Student: What surface does this minibinder cover on its target, LYR motif-containing protein 9?
The target sequence is: MAPLPGAELVRRPLQLYRYLLRCCRQLPTKGVQEHYRHAVRQSFRVHSDEDNPERIQQIIKRAIEDADWIMNKYKKQN
The starting binder is: SLEEAAEKEYEKVKNIFEANKNISDEEVEESAKRLADFVLENAKSKSEKKQLALLFMDLMFDKVLEYEANGEFALADKLFEGAEIMVKMVQ

Folding the sequences together gives this model.
């Protein structure tokens, strides 16, 4: 199951960026939010030159799975 | 500084969206062009172009999330589209 509503609608890189930033805002502290917000920005910069549609979809799928794992980790801590 | 000038340019776009809850697609494109032109006119390298575009994306997406939190989903979607157009224009 996706960590937030709308994961199934993510097809393009900037849609992923928007989705991941929404995920970051659900994290429990400003420090954790900023840490992962920086990671999202850096990941996007690293992948910004990718033009292969299949590779882009693989990056998106992996990023959503990682976000789900991170958010579930912090939800159990309250 | 260049970052401060970029933030001021972004503020102009932000104020346009704040002033017009029913912003047209044409106005969204013009706002995106304003930011893209700033990037292209001020960046001296591919690296600086990417850095300025990412700065605008960061500012715009903070506002997109703010609009979403306030229930202003149509405005959030319009600003998101502006970001996509801006990125495409600076390519």
């Amino acid at each position: 199951m996706a960590p937030l509503p709308g994961a199934e609608l993510v097809r393009r890189p900037l849609q992923l960026y928007r989705y991941l930033l929404r995920c970051c805002r659900q994290l429990p502290t400003k420090g954790v939010q900023e840490h992962y917000r920086h990671a999202v920005r850096q990941s996007f910069r690293v992948h910004s030159d990718e033009d292969n549609p299949e590779r882009i979809q693989q990056i998106i799928k992996r990023a959503i799975e990682d976000a789900d794992w991170i958010m579930n980790k912090y939800k159990k801590q309250n | 500084s260049l970052e401060e000038a970029a933030e001021k340019e972004y503020e102009k776009v932000k104020n346009i969206f704040e002033a017009n809850k029913n912003i047209s697609d044409e106005e969204v494109e013009e706002s995106a062009k304003r930011l893209a032109d700033f990037v292209l006119e001020n960046a001296k390298s591919k690296s600086e172009k990417k850095q300025l575009a990412l700065l605008f994306m960061d500012l715009m997406f903070d506002k997109v999330l703010e609009y979403e939190a306030n229930g202003e989903f149509a405005l959030a979607d319009k600003l998101f589209e502006g970001a996509e157009i801006m990125v495409k224009m600076v390519q």

Tutor: It covers a mostly helical face where target Leu14, Tyr17, Leu21 and Phe44 lie among arginines 12, 18, 22, 25, 37, 41 and 45. The binder meets it with its third and fourth helices. All structures and binding outcomes here are computer predictions, not measurements.

Student: The first trial changes the binder by Phe61Leu/Val87Lys. What happens?

Tutor: Predicted binding improves greatly, and this becomes the incumbent, the design to beat. In helix 3, Phe61 lies against target Leu14, Tyr17, Arg18 and Leu21; the smaller leucine keeps Leu14 and Arg18. In helix 4, position 87 gives up target Leu14 and only grazes Phe44, which binder Leu54 now reaches. Less bulk may let the helices settle better, but neither mutation can be credited alone.

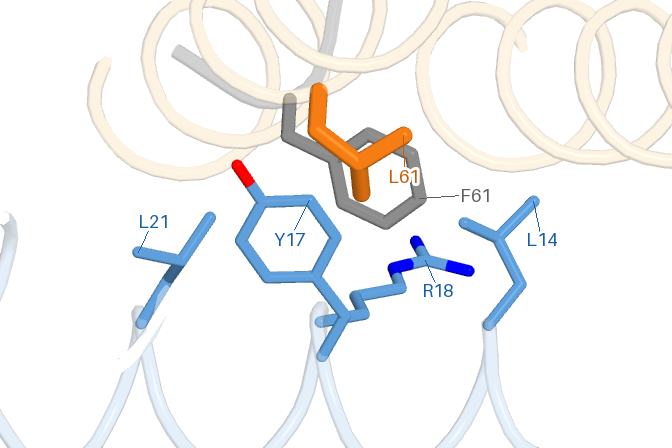
Phe61Leu beside target Leu14, Tyr17, Arg18 and Leu21, with the old side chain gray, the new one orange and target residues blue. Here and below, any dashes link polar atoms that lie close in one sampled model; the description keeps to bonds found in a majority of the models.

Student: How does Leu65Asp/Glu84Lys compare?

Tutor: Predicted binding falls sharply, with no reliable pose. In the incumbent, Leu65 in helix 3 rests on target Leu21, Arg22 and Arg25, while Glu84 in helix 4 forms a salt bridge with Arg12 and touches Leu14. Lysine could repel Arg12, though the loss of leucine's packing might also matter.

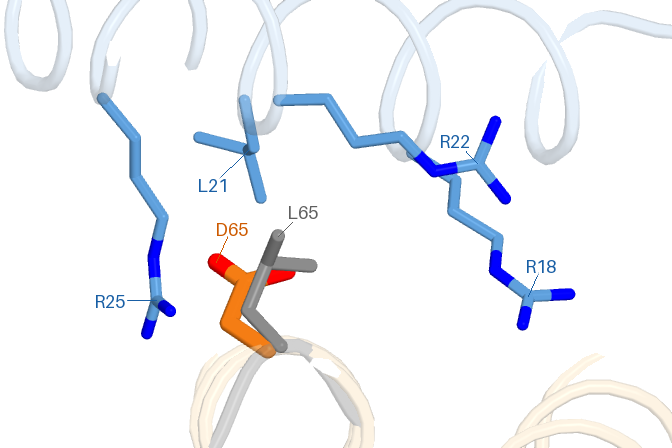
Leu65Asp overlaid on the earlier pose, near target Leu21, Arg22 and Arg25.

Student: And Lys50Gln/Leu61Ile?

Tutor: Predicted binding is reduced. Lys50, in helix 3, pairs with target Asp49 and hydrogen-bonds to the Arg45 backbone; neutral glutamine bonds to Ser48 instead. Ile61 adds contact with target Tyr17 and Leu21, so touching more residues is no guarantee. The lost charge pair may be the cost.

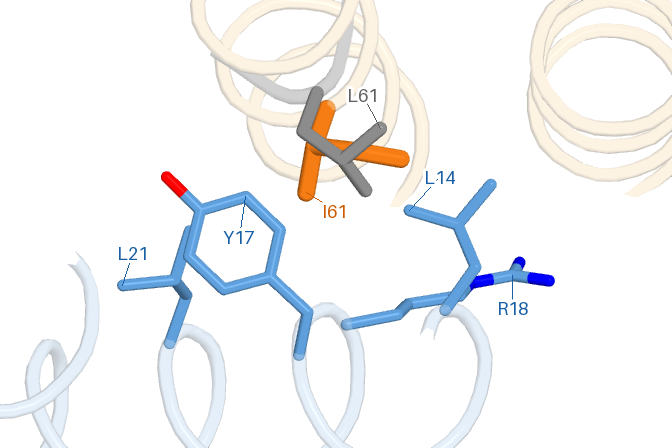
Leu61Ile with target Leu14, Tyr17, Arg18 and Leu21.

Student: What about Leu65His/Glu66Val?

Tutor: Predicted binding is essentially unchanged, so the incumbent stays. Histidine keeps target Leu21 and Arg25 but loses Arg22 and the backbone hydrogen bond to Arg25. Glu66 only skims Arg25, and valine makes no lasting contact. Neither original side chain seems essential.

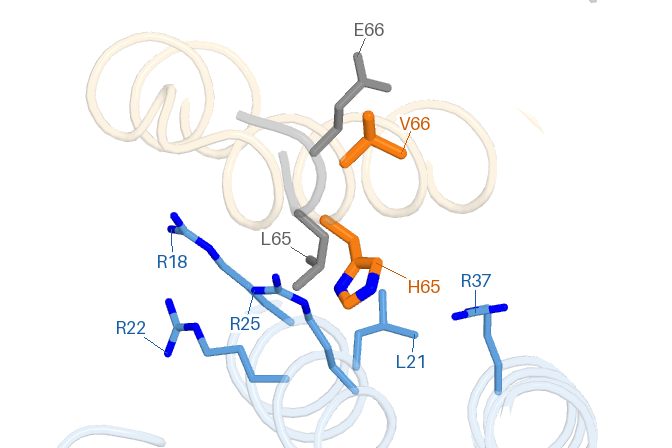
Leu65His/Glu66Val near target Leu21, Arg22 and Arg25.

Student: What comes of Asp62Glu/Glu84Trp?

Tutor: A large drop in predicted binding, and no dependable placement. Asp62 in helix 3 pairs with target Arg37; glutamate preserves the charge but lengthens the side chain. Tryptophan puts a bulky neutral ring where Glu84 pairs with Arg12. Either could disturb the fit.

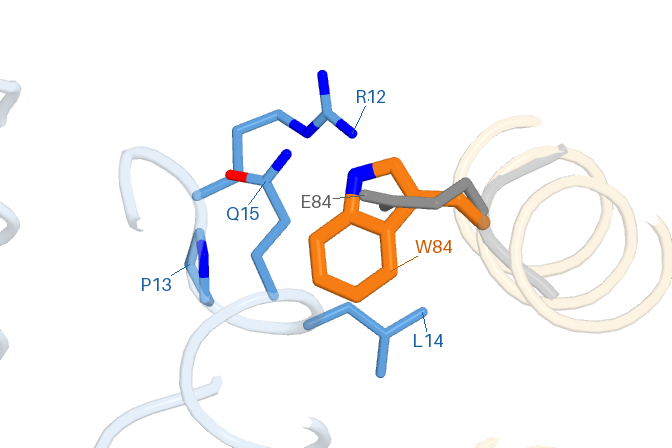
Glu84Trp superimposed on the earlier pose, beside target Arg12, Leu14 and Gln15.

Student: Next is Leu54Ala/Asp58Gly, both in helix 3.

Tutor: Predicted binding is greatly reduced. Leu54 covers target Phe44 and Arg45, whereas alanine reaches only Arg45. Asp58 hydrogen-bonds to target Tyr17 and leans on Arg41; glycine hardly meets either. The pair probably hollows out the interface, and glycine may also loosen the helix.

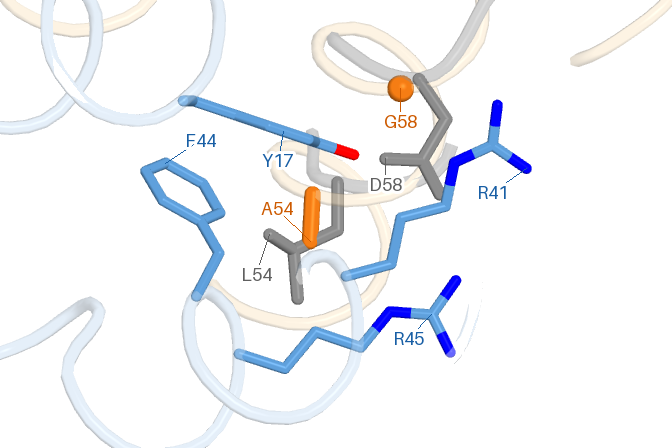
Leu54Ala/Asp58Gly opposite target Tyr17, Arg41, Phe44 and Arg45.

Student: How does Leu61Met/Asp77Tyr fare?

Tutor: It reduces predicted binding. Methionine keeps target Leu14 but trades Arg18 for Tyr17. Asp77, in helix 4, has a salt bridge to Arg18, while tyrosine finds no stable partner. Binder Val64 and Glu68 also lose Arg18, so releasing that arginine is a plausible cause.

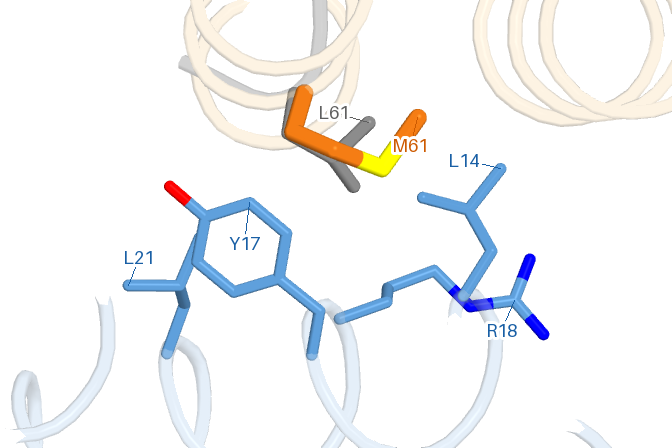
Leu61Met among target Leu14, Tyr17, Arg18 and Leu21.

Student: What does Val64Asp/Leu65Asp do?

Tutor: It improves predicted binding and becomes the incumbent. Asp64 keeps valine's contact with target Arg18 and adds a salt bridge. Asp65 still touches target Leu21 and Arg25, and now pairs with Arg25 and Arg37; binder Glu68 also engages Arg25. Acids appear to suit this positive patch. Since Asp65 is accommodated here, Glu84Lys becomes the likelier culprit in the second trial.

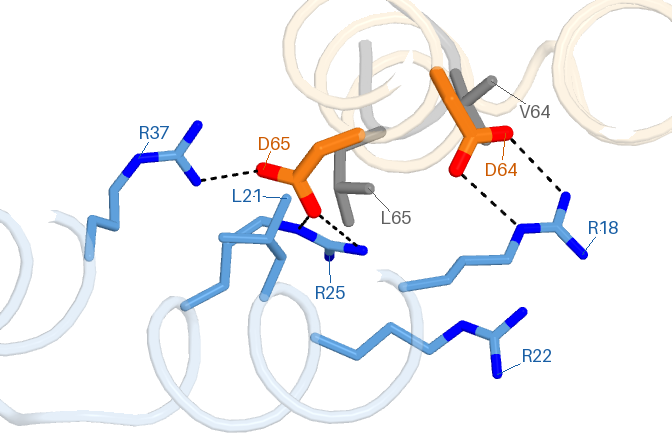
Val64Asp/Leu65Asp facing target Arg18, Leu21, Arg25 and Arg37.

Student: And Asp64Val/Ala69Glu on that background?

Tutor: Predicted binding improves again, giving a new incumbent that retains Asp65. The restored Val64 rests on target Arg18 without the salt bridge, so that bridge is evidently dispensable. Glu69 lies against target Arg25, as alanine does. These contacts don't explain the gain, though moving a negative charge toward Arg25 might help.

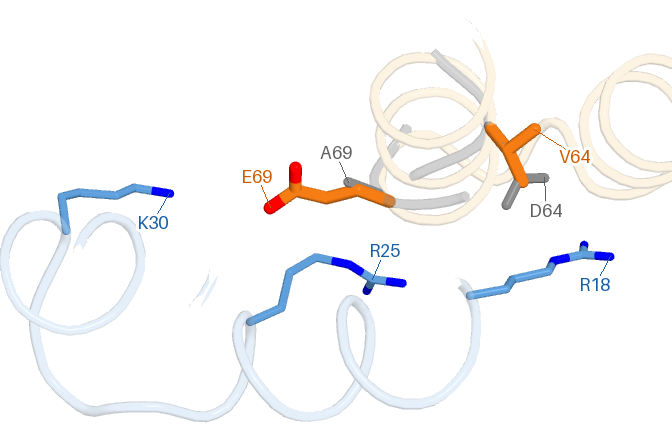
Asp64Val/Ala69Glu with target Arg18, Arg25 and Lys30.

Student: What is the result of Leu55Gln/Glu68Lys?

Tutor: Predicted binding is much reduced, and the pose becomes uncertain. Leu55 merely brushes target Arg45, but Glu68, also in helix 3, forms salt bridges with Arg18, Arg22 and Arg25. Reversing a charge among those arginines is the more likely cause.

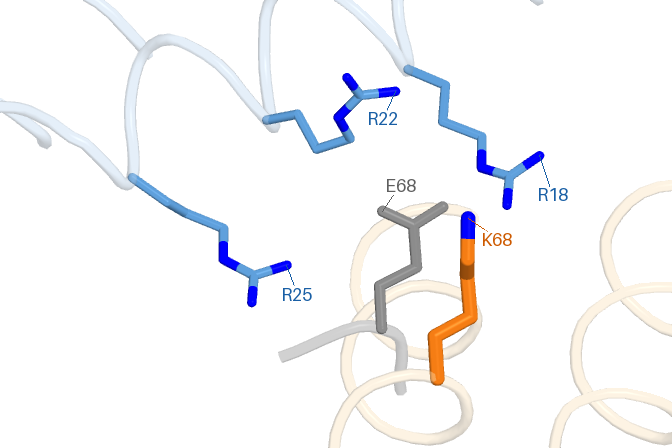
Glu68Lys beside target Arg18, Arg22 and Arg25.

Student: Now Leu61Ile/Ala76Gly?

Tutor: There is no real change in predicted binding, and the incumbent stands. Leu61 by now touches target Leu14, Tyr17 and Arg18; isoleucine keeps Leu14 and Tyr17. Position 76, in helix 4, only grazes Arg18 either way. Isoleucine seems tolerable, which points toward Lys50Gln in the third trial, although the background differs.

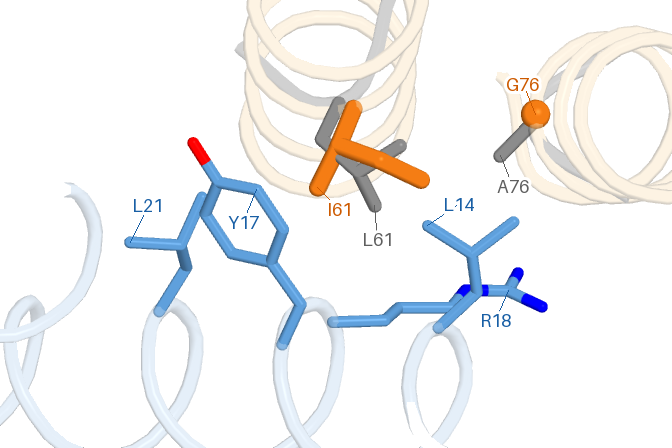
Leu61Ile/Ala76Gly with target Leu14, Tyr17, Arg18 and Leu21.

Student: What happens with Asp62Asn/Glu84Ser?

Tutor: Predicted binding drops steeply, leaving no trustworthy pose. In this incumbent, Asp62 pairs with target Arg37 and Arg41, and Glu84 still pairs with Arg12. Both replacements are polar but neutral, suggesting that hydrogen bonding cannot replace charge at one or both sites.

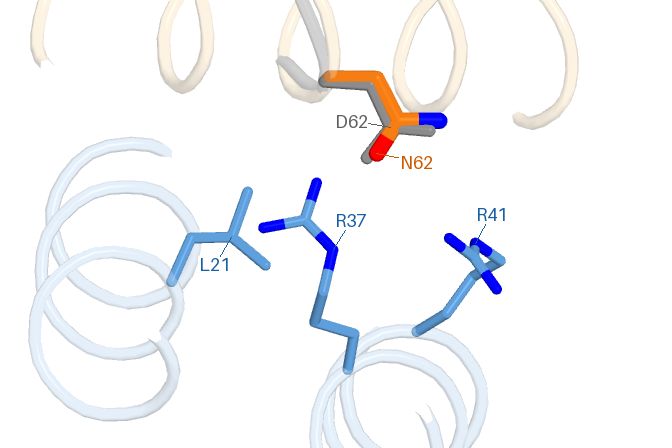
Asp62Asn laid over the earlier pose, near target Leu21, Arg37 and Arg41.

Student: And with Glu69Gln/Glu84Lys?

Tutor: The loss in predicted binding is large, again without a credible pose. Glutamine removes the charge beside target Arg25, and lysine reverses the one facing Arg12. Every replacement of Glu84 so far accompanies such a collapse, which implicates it, though it never changes alone.

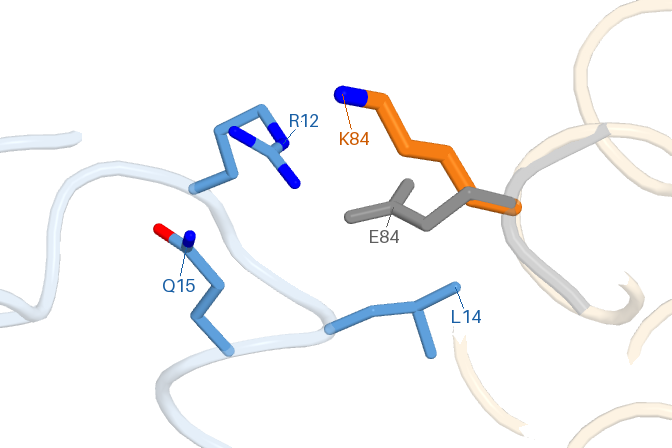
Glu84Lys placed on the earlier pose, next to target Arg12, Leu14 and Gln15.

Student: Where does Asp58Val/Lys87Phe land?

Tutor: Below the incumbent: predicted binding is reduced. Asp58 here hydrogen-bonds to target Tyr17 and pairs with Arg41 and Arg45; valine retains only packing against Arg41. Binder Asp62 picks up Tyr17, but it and Asp65 lose Arg37. Phe87 touches target Leu14, as Lys87 now does, so the disrupted charge network is the better explanation.

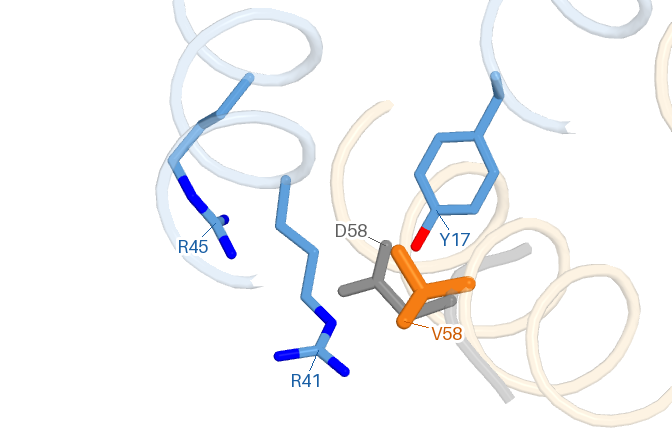
Asp58Val facing target Tyr17, Arg41 and Arg45.

Student: How about Lys50His/Phe80Leu?

Tutor: Predicted binding is far lower, and the binder shifts. Histidine loses the salt bridge to target Asp49. Phe80, in helix 4, spans target Leu14, Gln15 and Arg18, while leucine misses Gln15. In the shifted pose, binder Leu54 leaves Phe44 and Arg45, and Asp58 leaves Tyr17. Either original residue may help hold the binder in register.

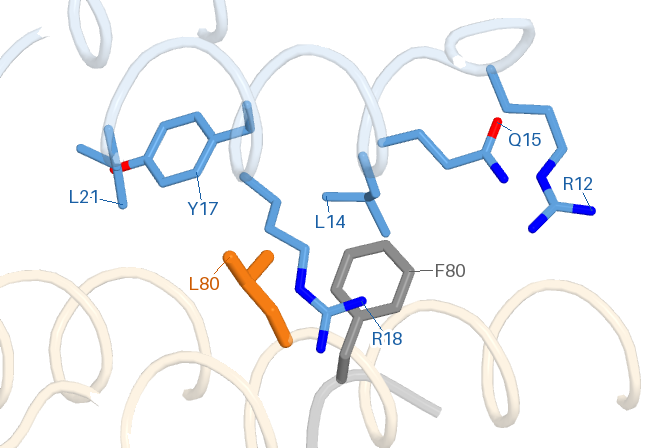
Phe80Leu against target Leu14, Gln15 and Arg18.

Student: What do you make of Leu61Asp/Asp62Glu?

Tutor: Predicted binding suffers heavily, and no convincing pose emerges. Aspartate replaces the leucine lying on target Leu14, Tyr17 and Arg18, and burying a charge there is probably costly despite the arginine. The longer Glu62 might also fit poorly between target Arg37 and Arg41.

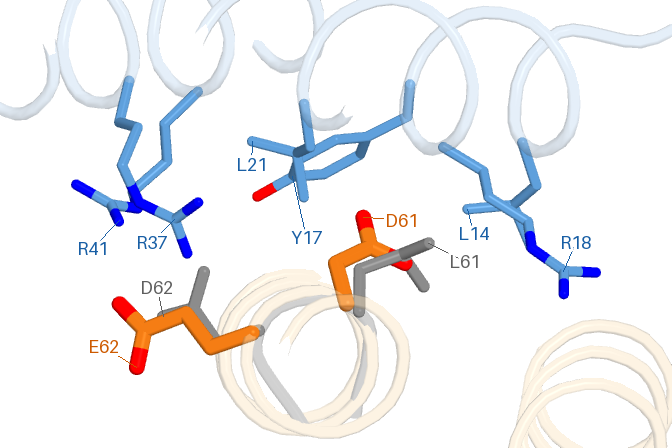
Leu61Asp/Asp62Glu overlaid on the earlier pose, with target Leu14, Tyr17, Arg18, Arg37 and Arg41.

Student: And Leu54Glu/Asp65Tyr?

Tutor: They lower predicted binding substantially. Glu54 hydrogen-bonds to target Ser48 but abandons leucine's packing on Phe44 and Arg45. Tyr65 touches target Leu21, Arg25 and Arg37 and bonds to Gln33, but forfeits aspartate's salt bridges. The new hydrogen bonds apparently cannot repay those losses.

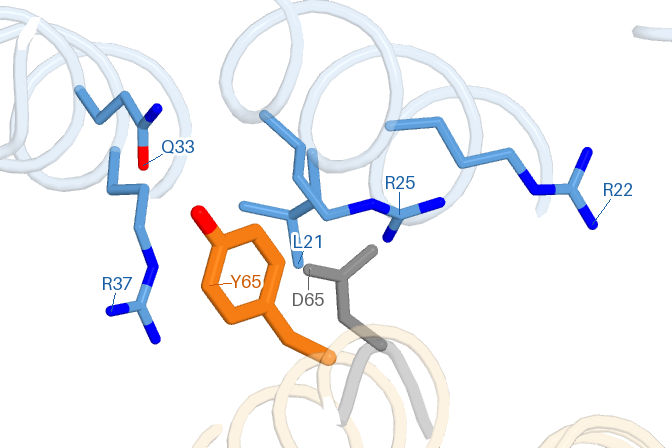
Asp65Tyr among target Leu21, Arg25, Gln33 and Arg37.

Student: Which design is best overall?

Tutor: The incumbent from the ninth trial, carrying Phe61Leu/Leu65Asp/Ala69Glu/Val87Lys. Its predicted binding is greatly improved over the start, and its interface is modelled with confidence.
Its sequence is: SLEEAAEKEYEKVKNIFEANKNISDEEVEESAKRLADFVLENAKSKSEKKQLALLFMDLMLDKVDEYEENGEFALADKLFEGAEIMKKMVQ

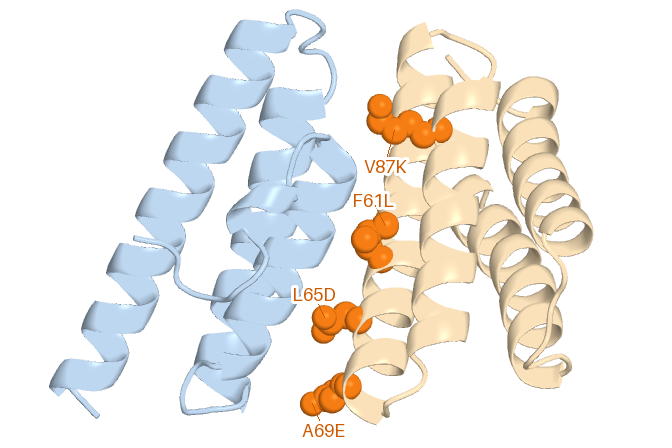
The final complex, with the target pale blue, the binder pale orange and side chains that differ from the start as orange spheres.

Student: So what does this target want from a binder?

Tutor: The predictions favor hydrophobic packing flanked by acids, although paired mutations leave individual contributions uncertain. For packing, they favor binder Leu54 on target Phe44, Met57 on Leu14 and Phe44, leucine or perhaps isoleucine at 61 on Leu14 and Tyr17, Val64 on Arg18, and Phe80 across Leu14, Gln15 and Arg18.

For charge, they favor binder Asp58 facing target Arg41 and Arg45, Asp62 facing Arg37 and Arg41, and Asp65 facing Arg25 and Arg37, with Glu69 nearby. Binder Glu68 serves target Arg18, Arg22 and Arg25, Asp77 serves Arg18, and Glu84 serves Arg12. A positive side chain suits position 50, opposite target Asp49.

They disfavor neutralizing or reversing those acids, especially at 68 and 84, putting charge at 54 or 61, and shrinking 54 or 80. Even lengthening Asp62 to glutamate is suspect.